Antibody Fv variants against an Alcaligenes SH3 domain-containing protein

The target is an SH3 domain-containing protein from Alcaligenes, possibly a single domain of it: MDYLVTAPHRSEYPAPLILEKGDLLVVGDRYQGPEKWDNWIYCSTSTHAGGWVPEQIIEHLPETHTGRAMEDYSAMEMNVDKGDLVQGDRLLNGWCWCLRAQDGAQGWVPISHLSPLPSTP

The starting Fv has a heavy chain (HC) and a light chain (LC), each numbered sequentially: VH: QVQLVQSGAEVKKPGASVKVSCKASGYTFLRNGMNWMRQAPGQGLEWMGWIKILFLVITYADKFQGRVTFTLDTSISTAYMELSRLRSDDTAVYYCARLLYSDKHFESYWGQGTLVTVSS VL: DVVMTQSPLSLPVTLGQPASISCRSSQSLLNKFGITRLHWYLQKPGQSPQLLIYLVSYRYSGVPDRFSGSGSGTDFTLKISRVEAEDVGVYYCMQDSRKGITFGQGTKLEIK

In silico complex, binder last:
């Protein structure tokens, strides 16, 4: 689905959490803020101090606070400006994984900063 | 303050084994991994492998597979590297290193190195 | 395995002059999420390696701004705008990946 960016989003995370399917996780706390982002879980690995991971991709393991990534994942957030055109791939927990074809940038953008564009038949 | 303190220098004969210790402080040992590297005299750095401590996931570099063993004593926050069937070309300084990403940074902390000399 | 190739291997430089070190990887270091895990280290005589530049172009804490990194894909460069006596040592590029870590051969920087 195509979107118009209606408000800017800025995040400068040069080393976001990157997971491959099967990666083992320490499963931390659920996001606690005023937004409806409460299905984001703070997870860490032996090589990364942590990042937000959608609950939907975490396989919880029997040991307390442990999990496994069910798919490849990046916690990258995309920097966008009002008026940018982006293609949405996946909507999870109030965020959309987007691609900006103009420069090939990818990453999560809050859905509150996006307006759907109608498809032309 | 992150510190990695390694055991002292060792002299070994060919065919023996050596066990180098790396004591960690200033961070949560169990939640992090440990890398091992070596550097022969006048040569470059060579990665030997890593251990991901929480889940005991170990990867040995192919060159050392079958001769190197990584172990832990979590009660004293210490990692060990044991190299068996030593040869003269195993003479090197051996390093442990903590390499960790965070969302804005990459952290790199190295032990002081342990010289292992293998002489016939 | 990813092979890292540095040039030059020996770099004599006049004090106060610029220096440039090249690092090439045998395959692209750009992952599908746009991240390149390529780092630069300096090993001063008798010391452990110390981090200079991480993720291609970010200076580590306390590293002077005369050091800079650039590049993409398979080709990377470390530059020193004005070499100082304390810059003497061996410079290594390093990549990390799921297959492990590899270093370049090292570039020995000396004041001539």
């Amino acid at each position: 689905m195509d979107y118009l960016v209606t408000a800017p989003h800025r995040s400068e995370y040069p080393a976001p959490l990157i997971l491959e399917k099967g990666d083992l996780l320490v499963v931390g706390d659920r996001y606690q803020g005023p937004e409806k982002w409460d299905n984001w879980i703070y997870c860490s690995t032996s090589t990364h101090a942590g990042g937000w991971v959608p609950e939907q991709i975490i396989e919880h393991l029997p040991e307390t606070h442990t999990g496994r990534a069910m798919e490849d994942y990046s916690a990258m957030e995309m920097n966008v400006d009002k008026g940018d055109l982006v293609q949405g791939d996946r909507l999870l927990n109030g965020w959309c994984w987007c691609l900006r074809a103009q420069d090939g940038a990818q990453g999560w953008v809050p859905i509150s900063h996006l307006s759907p564009l109608p498809s032309t038949p | 303050q992150v510190q990695l303190v390694q055991s002292g220098a060792e002299v070994k004969k060919p065919g023996a084994s050596v066990k180098v210790s790396c004591k960690a402080s200033g961070y949560t040992f169990l939640r992090n991994g440990m890398n091992w590297m070596r550097q022969a005299p006048g040569q470059g750095l060579e990665w030997m492998g890593w251990i991901k401590i929480l889940f005991l996931v170990i990867t040995y570099a192919d060159k050392f597979q079958g001769r190197v063993t990584f172990t832990l004593d979590t009660s004293i926050s210490t990692a060990y590297m044991e190299l068996s069937r030593l040869r003269s070309d195993d003479t090197a300084v051996y390093y442990c290193a903590r390499l960790l990403y965070s969302d804005k940074h990459f952290e790199s902390y190295w032990g002081q190195g342990t010289l292992v000399t293998v002489s016939s | 395995d990813v092979v890292m190739t540095q040039s030059p291997l020996s770099l004599p430089v006049t004090l106060g002059q610029p220096a440039s070190i090249s690092c090439r990887s045998s395959q692209s270091l750009l992952n599908k999420f746009g991240i390149t895990r390529l780092h630069w280290y300096l090993q001063k005589p008798g010391q452990s390696p110390q981090l200079l530049i991480y993720l291609v172009s970010y200076r580590y804490s306390g590293v002077p701004d005369r050091f800079s990194g650039s590049g993409s894909g398979t080709d990377f460069t470390l530059k020193i705008s004005r070499v100082e006596a304390e810059d003497v040592g061996v410079y290594y590029c390093m990549q990390d990946s799921r297959k492990g870590i590899t270093f370049g051969q090292g570039t020995k920087l000396e004041i001539k």

Every structure and effect described here comes from computational prediction, not from measurement.

The first mutant combines HC Lys104Val with LC Lys32His, and is expected to hurt badly relative to the starting design, our initial reference. In the reference, HC Lys104 rests against target Tyr13 and LC Lys32 forms a salt bridge with target Asp72. The mutant cannot be placed reliably on the target, and either mutation could be responsible.

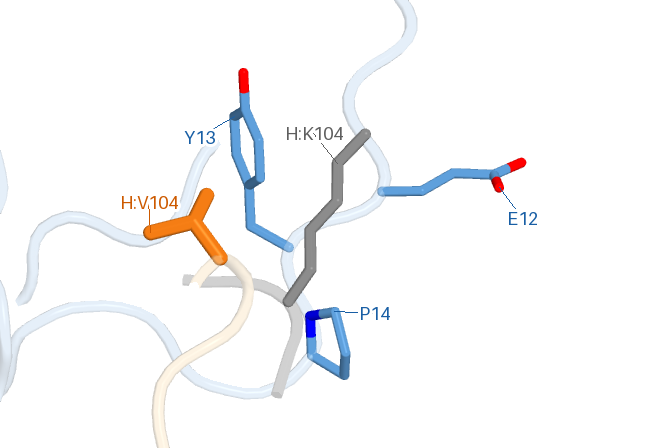
HC Lys104Val overlaid on the reference pose near target Glu12, Tyr13 and Pro14, with the old side chain gray, the new one orange and target residues blue. In every panel, a dashed line is a polar contact in that particular model; only those that persist from model to model count as bonds in the text.

Pairing LC Leu55Tyr with LC Arg98Tyr is also expected to hurt severely. LC Leu55 lies against target Pro14 and Ala15, while LC Arg98 makes salt bridges to target Glu20 and Asp23. No dependable complex emerges with the tyrosines. Crowding at one site and lost charge pairing at the other are both plausible causes.

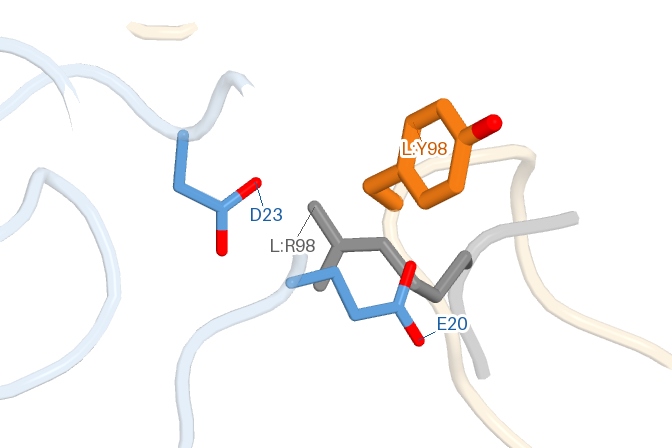
LC Arg98Tyr beside target Glu20 and Asp23.

HC Asp103Asn, in CDR-H3, is expected to help and becomes the reference. Both residues touch target Tyr13 and share a backbone hydrogen bond with target Ala15, so the contacts do not explain the gain. A neutral amide may simply be easier to bury here than a charged carboxylate.

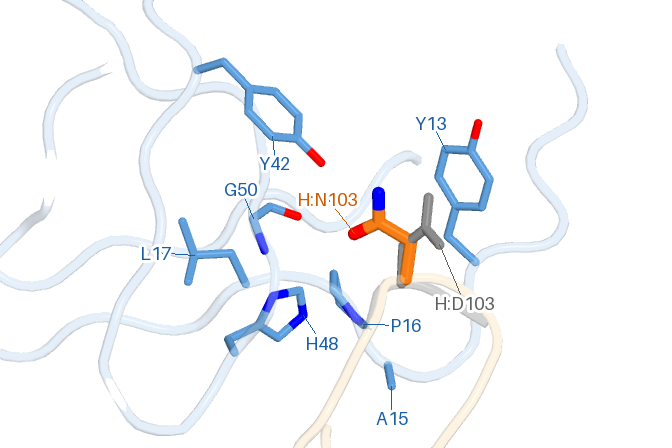
HC Asp103Asn among target residues including Tyr13, Ala15, Tyr42 and His48.

With HC Tyr101Arg and LC Arg98Ser together, the change is expected to hurt greatly. HC Tyr101 normally leans on target His48 while its backbone hydrogen bonds to target Thr47 and Ala49. The mutant gives up both that aromatic ring and the LC arginine's positive charge, and its position on the target becomes uncertain. The two effects cannot be separated.

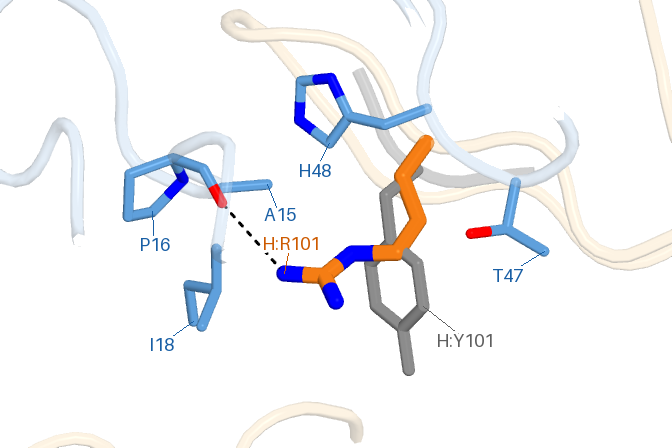
HC Tyr101Arg with target Ala15, Pro16, Ile18, Thr47 and His48.

On its own, LC Leu55Phe is expected to hurt a great deal. Phenylalanine still meets target Pro14 and Ala15, as leucine does, but LC Ile35 loses its contact with target Met76. The larger, rigid ring may shift the light chain's seating, which would also fit the earlier mutant with tyrosine here.

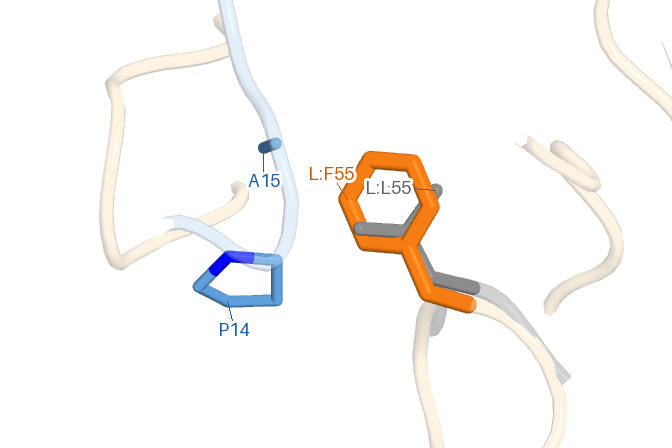
LC Leu55Phe next to target Pro14 and Ala15.

HC Lys52Glu reverses a charge in CDR-H2 and is expected to hurt sharply. The lysine lies against target Ser46, whereas the glutamate mutant has no trustworthy docked arrangement. No salt bridge is seen for this lysine, but the target carries acidic residues around the site, so an added negative charge may be unwelcome.

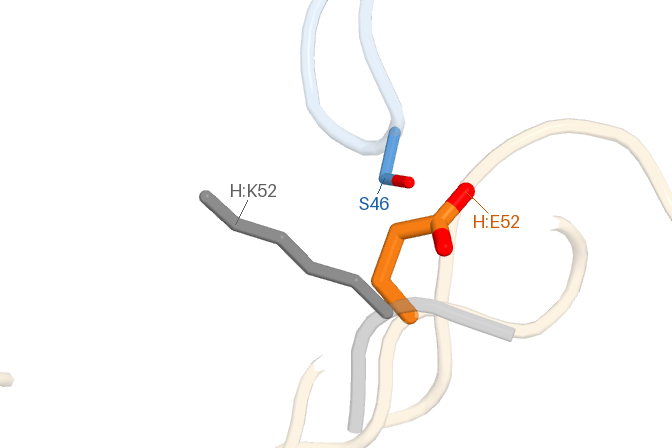
HC Lys52Glu overlaid on the reference pose beside target Ser46.

Together, HC Asn32Phe and HC His105Gly are expected to help, and both join the reference. HC Asn32 only grazes target Ser46, while phenylalanine settles against target Ala49. HC position 105 stays at the margin either way. Elsewhere, HC Arg31 gains a hydrogen bond to target Ser44, and HC Leu100 reaches target Ala49. In exchange, HC Trp50 parts from target Thr47, HC Lys104 leaves target Tyr13, and HC Asn103 loses its backbone bond to target Ala15.

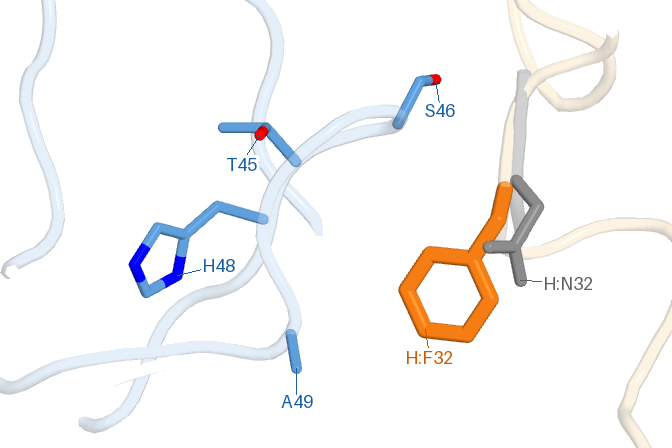
HC Asn32Phe with target Thr45, Ser46, His48 and Ala49.

The reversion HC Phe32Asn is expected to hurt. Contact with target Ala49 gives way to the original light brush with target Ser46. Because HC Gly105 remains, this comparison isolates a contribution from the phenylalanine, probably through its nonpolar surface. The reference keeps the ring.

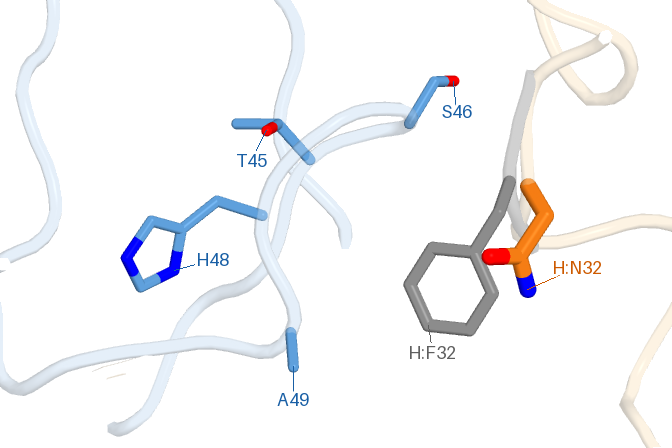
HC Phe32Asn with target Thr45, Ser46, His48 and Ala49.

Removing a side chain with HC Tyr101Gly is expected to hurt badly. The backbone hydrogen bonds to target Thr47 and Ala49 survive, but packing against target His48 disappears. Those bonds alone are apparently not enough.

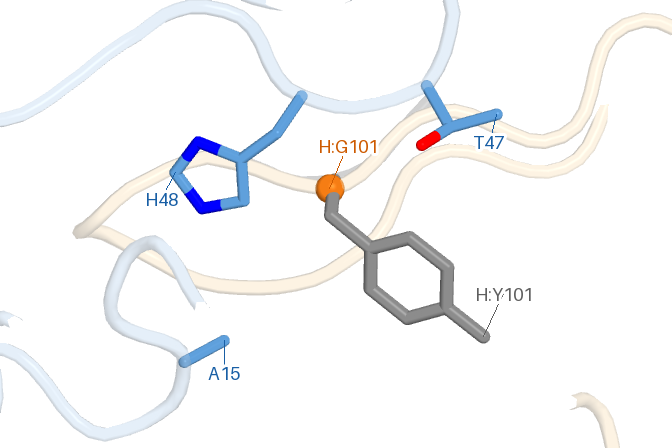
HC Tyr101Gly near target Ala15, Thr47 and His48.

HC Tyr101Leu is likewise expected to hurt severely. Leucine keeps the backbone bonds, touches target His48 and adds target Ala15. HC Trp50 and HC Leu54 even pick up contacts with target Thr47 and Val26, respectively. Extra contacts need not mean a better fit, and a branched side chain may be a poor substitute for a flat ring.

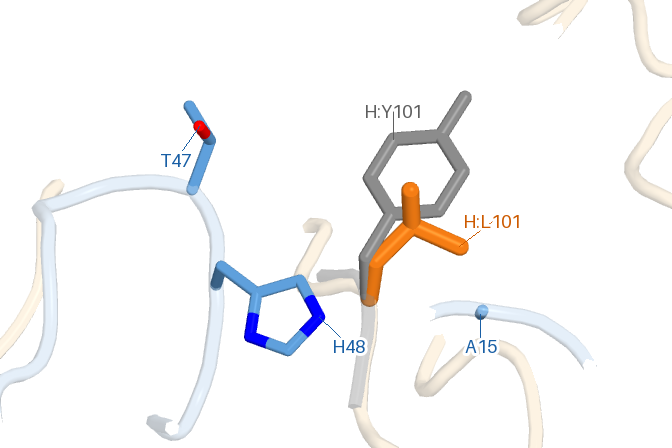
HC Tyr101Leu near target Ala15, Thr47 and His48.

A small polar replacement, HC Tyr101Ser, is expected to hurt greatly too. Both the backbone bonds and the contact with target His48 persist, leaving the drop unexplained by contacts alone. A hydroxyl on such a short side chain seems unable to stand in for tyrosine.

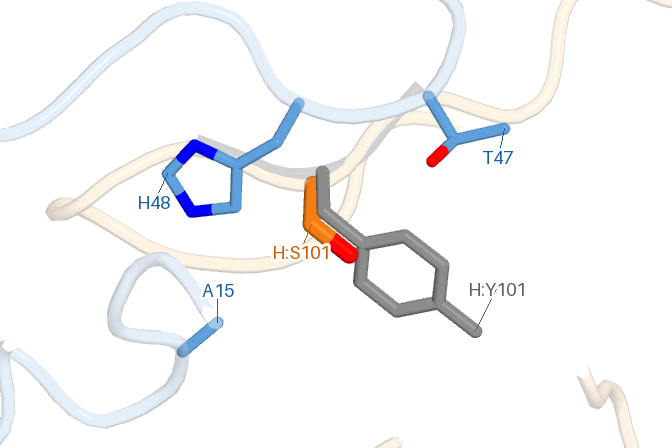
HC Tyr101Ser near target Ala15, Thr47 and His48.

HC Gly33Ala adds a methyl group in CDR-H1 and is expected to help, so it is carried into the reference. The backbone hydrogen bond with target Ser46 is unchanged, and no new contact accounts for the benefit. Alanine is less flexible than glycine and may steady the loop in the shape that makes this bond.

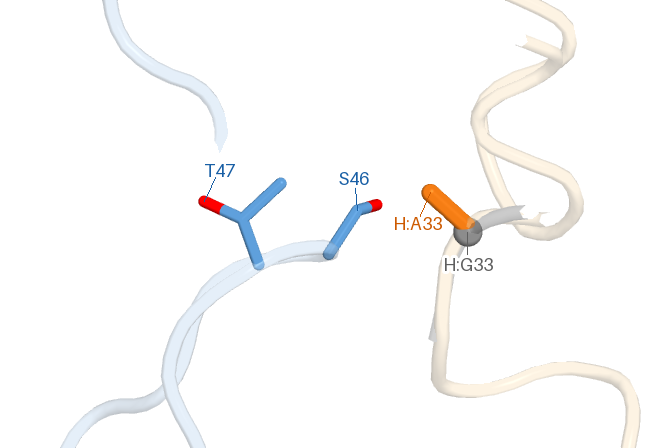
HC Gly33Ala beside target Ser46 and Thr47.

Little difference is expected from HC Ser102Asn, and the reference stands. Either residue only skims target Ala15, His48 and Ala49. HC Phe32 gains contact with target Ser46, and HC Asn103 hydrogen bonds to the backbone of target Ala15 and Gly50, while LC Leu55 loses target Pro14. These shifts bring no clear net benefit.

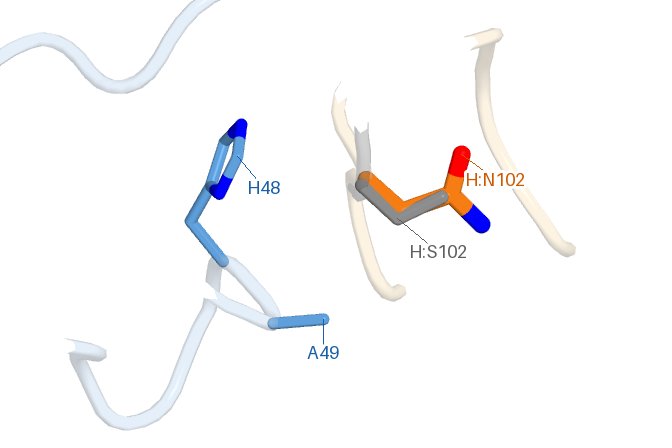
HC Ser102Asn beside target His48 and Ala49.

HC Tyr101His is expected to hurt. Histidine preserves the backbone bonds and the packing against target His48. Its penalty is milder than those of glycine, leucine and serine against the previous reference, suggesting that a smaller aromatic ring supplies part of what tyrosine offers.

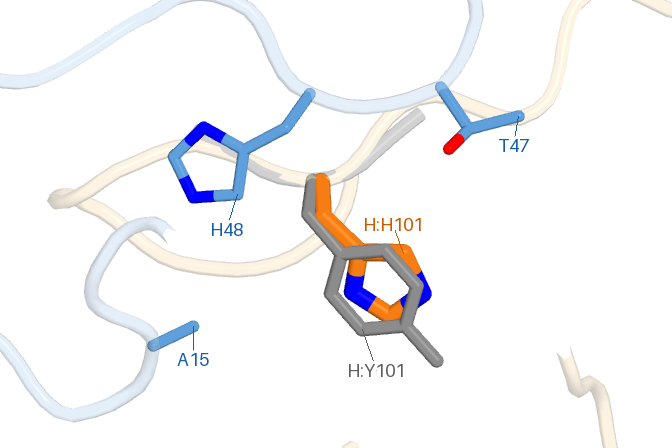
HC Tyr101His near target Ala15, Thr47 and His48.

The combination of HC Lys104Arg and LC Lys32His is expected to be roughly neutral and is not kept. HC Lys104 by now only brushes target Pro14, whereas arginine reaches target Tyr13. LC His32 gives up the salt bridge to target Asp72, making only glancing contact with it and target Gln106. A gain may offset a loss, or both may be small. The histidine's presence here casts suspicion on HC Val104 in the first mutant, although the backgrounds differ.

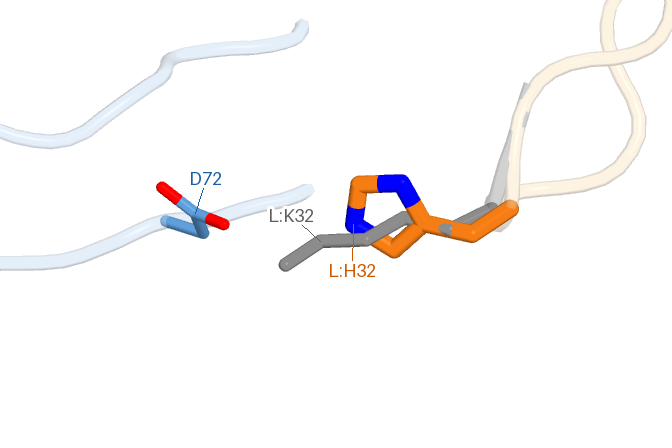
LC Lys32His beside target Asp72.

HC Arg31Leu with HC Ser102Asp is expected neither to help nor to hurt, leaving the reference unchanged. Leucine loses arginine's hydrogen bond to target Ser44 and sits loosely by target Val26, Thr45 and Ser46. Aspartate stays as peripheral as serine. HC Phe32 and HC Asn103 gain the same contacts as with HC Ser102Asn, which might compensate.

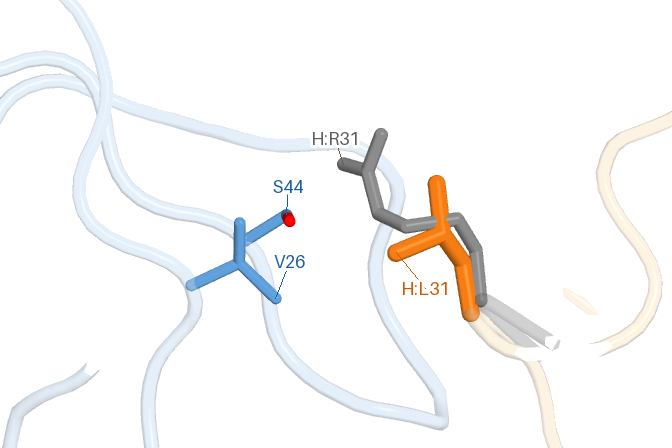
HC Arg31Leu near target Val26 and Ser44.

The best design in the series carries HC Asn32Phe, Gly33Ala, Asp103Asn and His105Gly, which together are expected to help greatly relative to the start, with a confidently predicted interface: VH: QVQLVQSGAEVKKPGASVKVSCKASGYTFLRFAMNWMRQAPGQGLEWMGWIKILFLVITYADKFQGRVTFTLDTSISTAYMELSRLRSDDTAVYYCARLLYSNKGFESYWGQGTLVTVSS VL: DVVMTQSPLSLPVTLGQPASISCRSSQSLLNKFGITRLHWYLQKPGQSPQLLIYLVSYRYSGVPDRFSGSGSGTDFTLKISRVEAEDVGVYYCMQDSRKGITFGQGTKLEIK

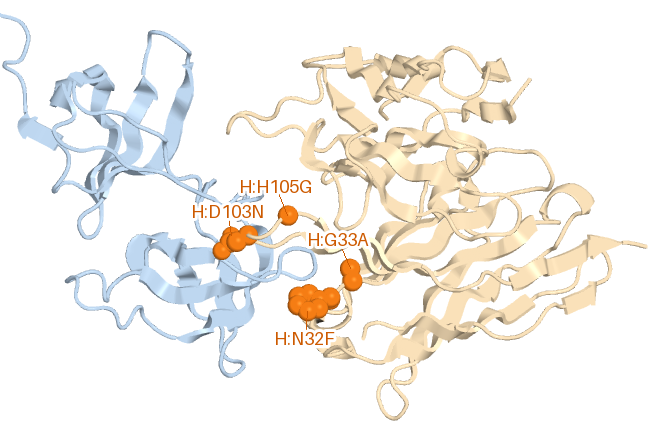
The final complex, with the target pale blue, the binder pale orange and side chains that differ from the start as orange spheres.

The predictions favor a binder that grips the target loop from Ser46 to Ala49 with backbone hydrogen bonds from HC positions 33 and 101, surrounded by close packing. They prefer alanine over glycine at HC 33, phenylalanine over asparagine at HC 32, and tyrosine over every replacement tried at HC 101. Lysine suits HC 52 better than glutamate, and near target Tyr13, neutral asparagine suits HC 103 better than aspartate.

On the light chain, they favor leucine at LC 55 against target Pro14 and Ala15, and probably arginine at LC 98 facing target Glu20 and Asp23, though that arginine is only changed in double mutants. HC Phe55 covers target Leu24, Leu25, Val26 and Thr66, and LC Phe33 fills a patch including target Ile18, Tyr73 and Trp97, but neither is varied. HC positions 31, 102 and 104 and LC 32 appear to tolerate some substitutions, mostly seen in pairs. The changes to avoid, by these predictions, are replacing HC Tyr101, putting an acid at HC 52 and forcing an aromatic ring into LC 55.